An antibody Fv against a bacterial manganese transport regulator

The site on this bacterial manganese transport regulator posed a mixed chemical problem. Its helices presented charged lysines beside leucine, valine and proline, while a neighbouring strand and loop each offered a tyrosine. A binder had to cover the greasy surface while accommodating the charges and hydroxyls among it.

Target sequence: MTGNKEDYLKIIYELGGESKKVSNKEIAEGLGISPPSVSEMVKKLLKEGYVEYTSYQGVSLTEAGLKEAMKIRKRHLLWEVFLAEKLGYDIEDIHEEAEKLEHITSPKLEEHLDRFLNYPEFCPHGSRIRFKEEEN

Starting Fv: VH: QVKLVQSGAEVKKPGASVKVSCKASGYISDGDVFAWVRQAPGQGLEWIGEIILLLDQENYAQKFQGRATMTADTSTSTVYMELSSLRSEDTAVYYCARSYFQFTPLHVWGQGTTVTVSS VL: DIQMTQSPSSLSASVGDRVTITCQASQDISSDLNWYQQKPGKAPKLLIYYASTLYSGVPSRFSGSGSGTDYTFTISSLQPEDIATYYCQQSAYGPLTFGGGTKVEIK

Here is the predicted structure of the unmutated complex.
Amino acid sequence: MTGNKEDYLKIIYELGGESKKVSNKEIAEGLGISPPSVSEMVKKLLKEGYVEYTSYQGVSLTEAGLKEAMKIRKRHLLWEVFLAEKLGYDIEDIHEEAEKLEHITSPKLEEHLDRFLNYPEFCPHGSRIRFKEEEN
Amino acid sequence: QVKLVQSGAEVKKPGASVKVSCKASGYISDGDVFAWVRQAPGQGLEWIGEIILLLDQENYAQKFQGRATMTADTSTSTVYMELSSLRSEDTAVYYCARSYFQFTPLHVWGQGTTVTVSS
Amino acid sequence: DIQMTQSPSSLSASVGDRVTITCQASQDISSDLNWYQQKPGKAPKLLIYYASTLYSGVPSRFSGSGSGTDYTFTISSLQPEDIATYYCQQSAYGPLTFGGGTKVEIK
């Protein structure tokens, strides 16, 4: 999975794409890019099985797309906690650095980072990092 | 610099069919969407439908459902619209136009094809 | 189907005048609204998409605004080459639908 594809899946999730359709306009605005660029990437995500398309409404995440989106979102937020709390980054600067780090974070690194931070509930900006799971 | 070039004018009798072609000057990709819009003499624009190449899917306005058929030949960069059971009120200029997948504004238009239906 | 009511159906103005055209949708279209220009004998040409975004190469005297059901297209200073019919079009719901058009002429 490329870092560019991961950014799309993350923004689609943040816009509610687990349960609703997310439009080209919303994605373009959320990523600060042109609508034709969004169209090109959404086509790739559709072909690879990460999103589903509904005419005139937009895309939603498949089960595979949701899994990838949540994984990348968690890595991003864990890095924000680390950069702010352990390395002393100004809160204004943590997002940009976390965006770079999230795309190169292995599952092993993610697990060790999460444990090191003592399983934080919220990032420095107040976003919830983990959601309550059902038992089992 | 992408252009859409349509086939020439057609004169048809009521009850016949017409097939209008629309050739892209560049290579069409499976990410493209082609729409057909018509304009009767002195009237406004009317959307007929579209073909979404990526999904091999067509959407038609209800008025044209069952009479309009859209197809594409990617090897020749050409899309087609066929309209059957022609009536005099189908006399119009027929435009093809192009958008990107999931981006509906029609940013490229063909020159139009005049179809005249008369006895 | 979404009905698009465009006003006025025609107008005359002088070169340099501000021209305003309105477009009303029969239901909320969430700013998924395009504006096209059609000169006599020519195909339509995209000017504005998403209600307010100027298409590449379109002069800055053209602008759009609005949300929900109510949209406005403006030519800040009418030029002789702007003689045309202007159409709004919604893209929120199939079938895609156009307004009835506004013919703009010079006095």

All structures and binding outcomes here came from computation, and none was measured. Binder residues carry VH or VL and are numbered sequentially along each chain; unprefixed residues are the target's.

At the start, VH L54 lay against L46 and K47, VH F101 against L46 and Y53, and VH L55 and VH Q102 against Y53. VH D30 formed a salt bridge with K47, VH E50 and VH Q57 hydrogen-bonded to Y56 and S55 respectively, and VL Y50 rested on P35.

The first round introduced VH E50→W, and the result was a steep decline in predicted binding. The CDR-H2 glutamate had hydrogen-bonded to Y56, whereas the tryptophan variant could not be placed reliably. A bulky indole was probably a poor substitute for a carboxylate beside that tyrosine.

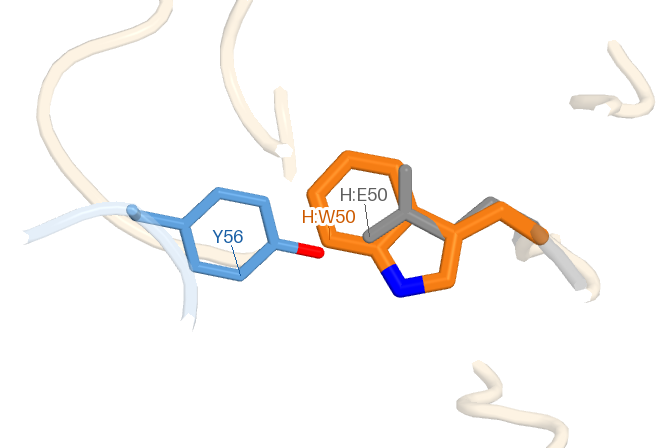
VH E50→W overlaid on the earlier pose near Y56, with the old side chain gray, the new one orange and the target blue. Each close-up shows one of several predicted models, with close polar atoms joined by dashes; the text follows the consensus of the predictions, so the two can differ.

VH G31→Y against the best design so far gave a large predicted advantage to the latter. The CDR-H1 glycine had only grazed K43, and with tyrosine no convincing complex emerged. The loop may have lacked room for a ring, or needed glycine's backbone freedom.

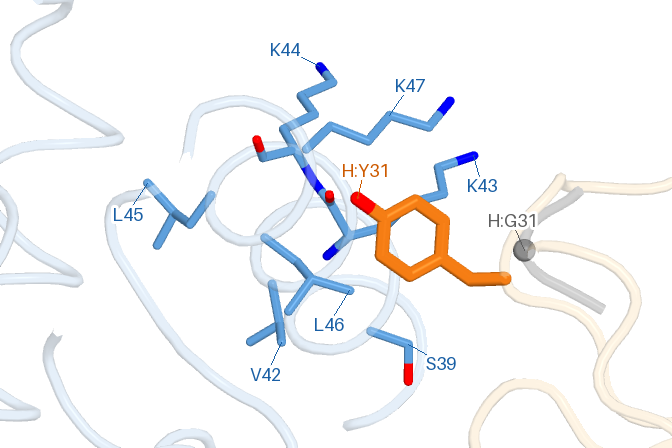
VH G31→Y overlaid on the earlier pose, with target residues including S39, K43 and K47.

Next came VH Q102→I, a far looser predicted binder than the best design so far. Glutamine in CDR-H3 had leaned on Y53; isoleucine left the binding mode uncertain. Losing the amide or branching close to the backbone could have been responsible.

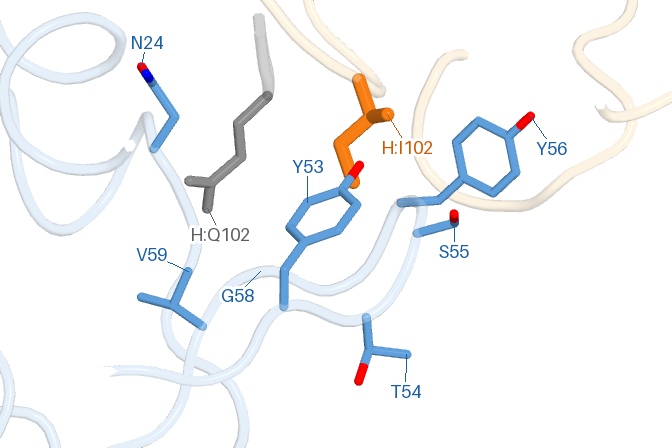
VH Q102→I overlaid on the earlier pose near N24, Y53, S55 and Y56.

Introducing VL G94→T brought a decline in modelled binding. The CDR-L3 glycine had scarcely reached Y56, and threonine packed against it, so the added contact did not explain the loss.

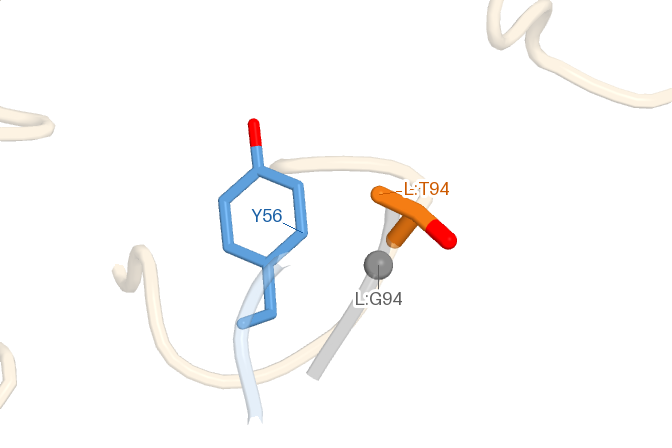
VL G94→T beside target Y56.

Between VL G94→N and the best design so far, the prediction went against the swap. The faint contact with Y56 gave way to an unresolved pose. Since both replacements lost ground, the loop perhaps favored a conformation most accessible to glycine.

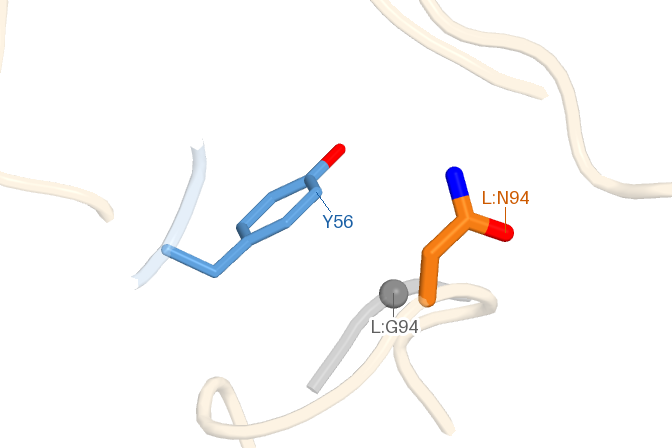
VL G94→N beside target Y56.

The next swap, VL Y50→Q, made a much looser binder in the model. The CDR-L2 tyrosine had covered P35, and the glutamine variant found no dependable placement. Aromatic faces stack well on proline, which a flexible amide probably could not reproduce.

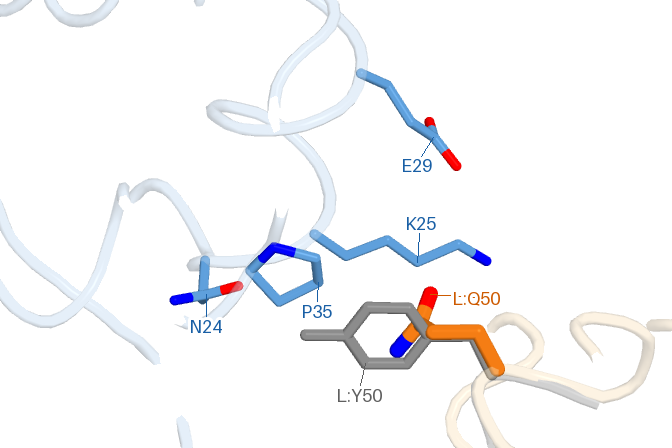
VL Y50→Q overlaid on the earlier pose near target N24, K25, E29 and P35.

With VL Y49→F came essentially no shift in predicted binding. This framework tyrosine had no persistent target contact, and phenylalanine merely brushed P36, suggesting that the hydroxyl mattered little. The swap was not kept.

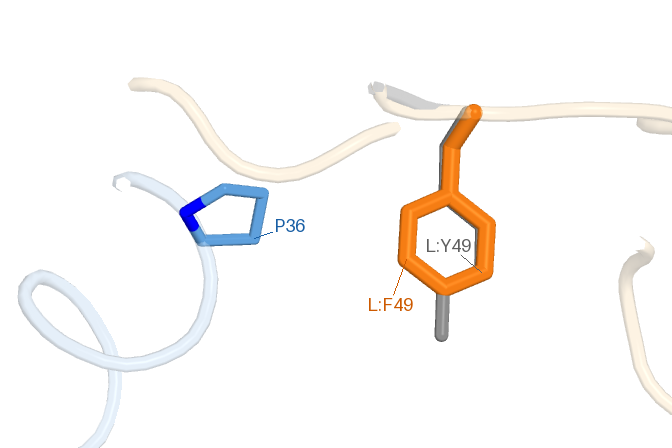
VL Y49→F near P36, with the old binder overlaid on the new pose.

VH F101→M against the best design so far left the variant far behind in predicted binding. The CDR-H3 ring had sat against L46 and Y53, but methionine yielded no trustworthy pose. Hydrophobicity alone seemed insufficient without the flat, rigid shape.

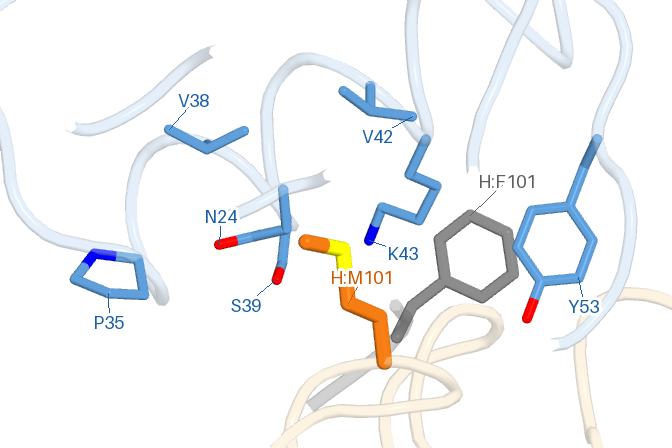
VH F101→M overlaid on the earlier pose near S39, V42, K43 and Y53.

The following round evaluated VH S29→E, and the variant was a tighter predicted binder. Neither residue at this CDR-H1 position held a steady target contact, although elsewhere VL S30 gained a hydrogen bond to K25. Extra negative charge may have complemented the lysine-bearing site at a distance, but no direct contact established that. The swap was carried forward in the new best design so far.

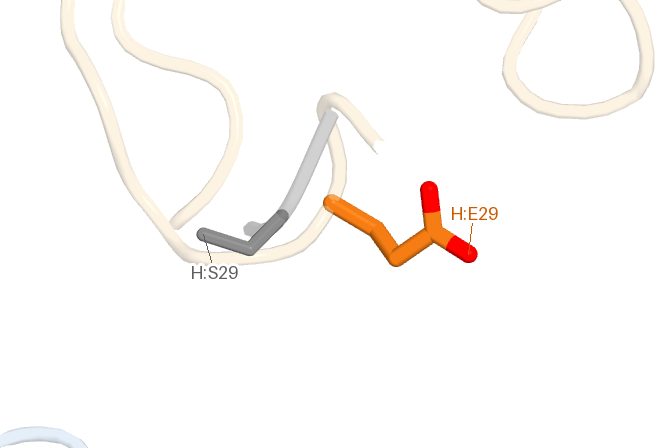
VH S29→E, with the old binder overlaid on the new pose and no target residue close enough to draw.

Adding VH D32→N produced a sharp fall in computed binding. The CDR-H1 aspartate had formed a salt bridge with K43, and its neutral counterpart gave no well-defined complex. Their similar sizes pointed to charge or hydrogen-bonding pattern as the cause.

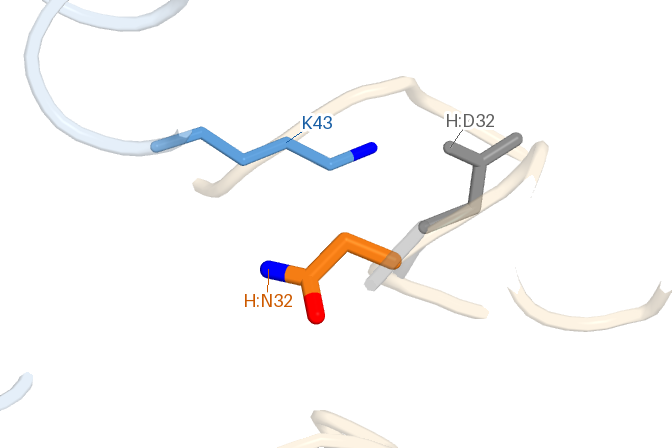
VH D32→N overlaid on the earlier pose near K43.

VH Q102→I, now set against the design carrying VH E29, lost by a wide predicted margin. Here glutamine had packed against Y53, S55 and Y56 and hydrogen-bonded to Y53, S55 and the Y56 backbone, while its own backbone bonded to S39. Isoleucine again could not be positioned with confidence, plausibly because its side chain offered no hydrogen bonds.

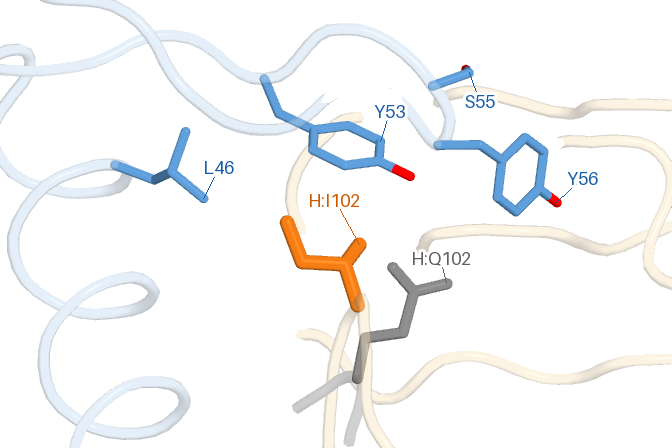
VH Q102→I among L46, Y53, S55 and Y56.

Then came VH F101→Y, predicted to bind far more loosely than the best design so far. Phenylalanine had nestled among K43, L46 and Y53; tyrosine left no reliable arrangement. The hydroxyl may have crowded this largely nonpolar patch or been buried without a partner.

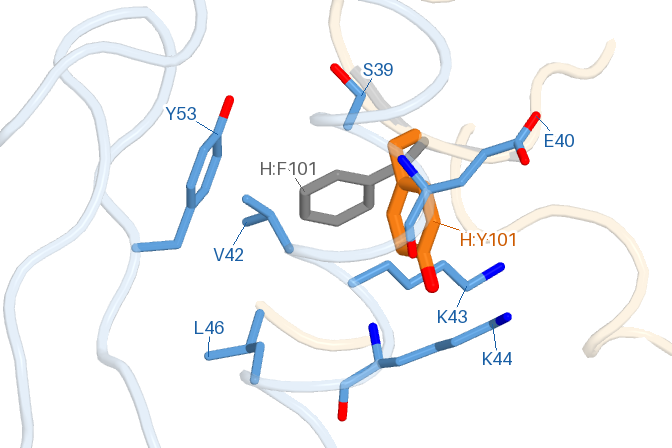
VH F101→Y overlaid on the earlier pose near V42, K43, L46 and Y53.

Putting in VH L55→W gave a large drop in expected binding. The CDR-H2 leucine had fitted against L46 and Y53, and with tryptophan the pose became uncertain. The indole was probably too large for that space.

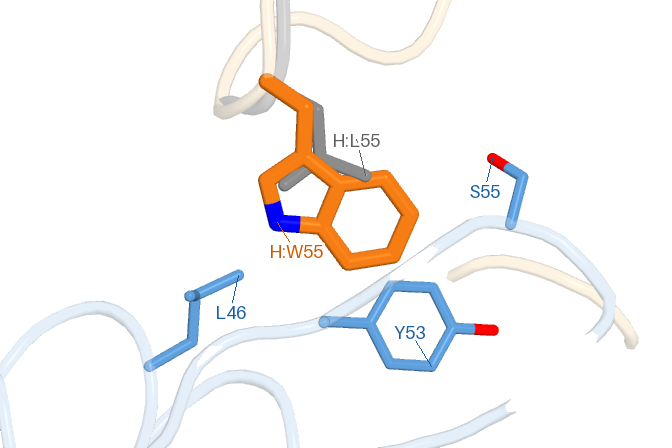
VH L55→W overlaid on the earlier pose near L46, Y53 and S55.

VH E50→D versus the best design so far ended with the variant behind in predicted binding. Aspartate kept the hydrogen bond to Y56, but the pose moved. VH E29 and VH D30 gained salt bridges to K43 and K47 respectively, and VH W47 met Y56. Meanwhile VH D30 lost its backbone hydrogen bonds to K43 and K47, and VH D32 its bridge to K43. Reaching Y56 with a shorter acid may have forced a poorer overall fit.

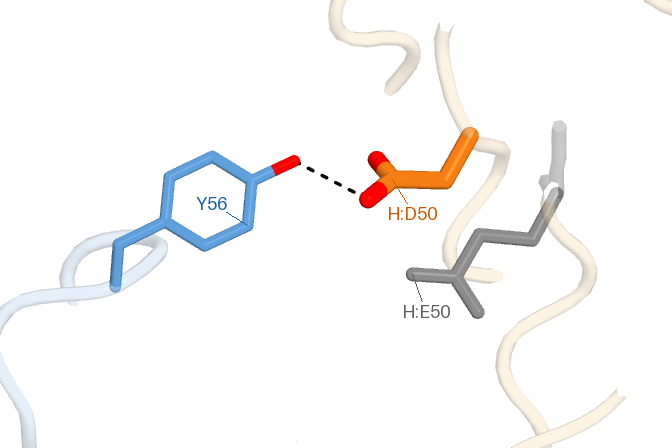
VH E50→D beside target Y56.

VL Y50→F was evaluated next, and it bound about as tightly in the model as the best design so far. Both rings lay against S34, P35 and P36. Together with the glutamine result, this suggested that the ring mattered more than the hydroxyl. Tyrosine stayed.

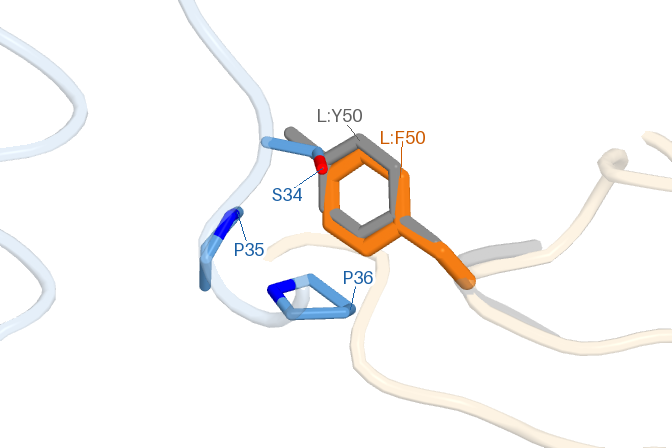
VL Y50→F beside S34, P35 and P36.

Introducing VH Q102→N brought an improvement in predicted binding, and the swap was kept. Asparagine still packed against Y53 but gave up glutamine's other contacts, and its backbone now hydrogen-bonded to N24. As the pose shifted, VH E50 packed against Y56, VH L54 reached K43, and VH D30 traded its backbone bonds to K43 and K47 for a salt bridge with K47. The shorter amide may have allowed better seating while remaining polar, unlike isoleucine. VH D32 lost its bridge to K43, so that bridge was apparently dispensable in this pose.

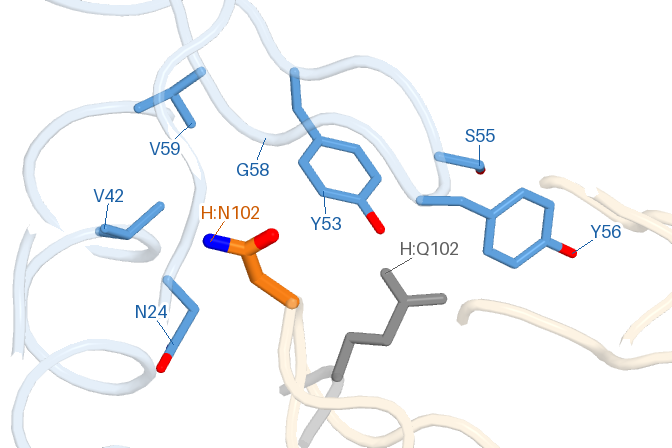
VH Q102→N with target residues including N24, Y53, S55 and Y56.

VH F101→W against this new best design gave a large predicted advantage to phenylalanine. Tryptophan preserved the backbone bond to S39 and the packing with V42, K43, L46 and Y53. Elsewhere VH D30 gained a salt bridge to K43, but VH N59 lost its hydrogen bond to S55 and VH F103 its contact with N24. The larger ring perhaps fitted only at its neighbours' expense.

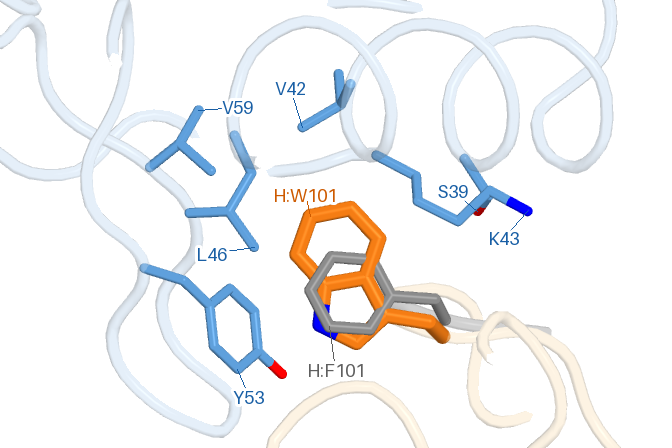
VH F101→W among S39, V42, K43, L46, Y53 and V59.

The best design overall was VH S29→E/Q102→N. Its predicted binding was far better than that of the start, with moderate confidence in the modelled interface.

Final Fv: VH: QVKLVQSGAEVKKPGASVKVSCKASGYIEDGDVFAWVRQAPGQGLEWIGEIILLLDQENYAQKFQGRATMTADTSTSTVYMELSSLRSEDTAVYYCARSYFNFTPLHVWGQGTTVTVSS VL: DIQMTQSPSSLSASVGDRVTITCQASQDISSDLNWYQQKPGKAPKLLIYYASTLYSGVPSRFSGSGSGTDYTFTISSLQPEDIATYYCQQSAYGPLTFGGGTKVEIK

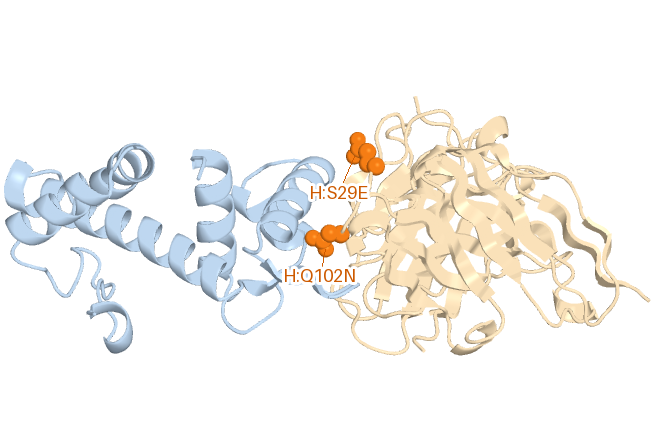
The whole final complex, target pale blue and binder pale orange, with the side chains from VH S29→E/Q102→N as orange spheres.

Taken together, the predictions favored a closely sized hydrophobic centre, with VH F101 against V42, K43, L46 and Y53, flanked by VH L54 and VH L55. Beside it they preferred a short amide at VH 102 and the full reach of glutamate at VH 50 for Y56, which VH N59 and VL L96 also contacted. The P35 and P36 patch was covered by aromatics: VH Y100, VH F103, VL Y49 and VL Y50. At VL 50 either tyrosine or phenylalanine served, although that comparison preceded the final pose, in which tyrosine hydrogen-bonded to N24 and the K25 backbone. Toward the lysines, the predictions favored an acidic CDR-H1, with VH D30 bridging to K47 and acids at VH 29 and VH 32.

They disfavored replacing the glycines at VH 31 and VL 94, tryptophan at VH 50 or VH 55, neutralizing VH D32, isoleucine at VH 102, removing the ring at VL 50, and every tested substitute for VH F101.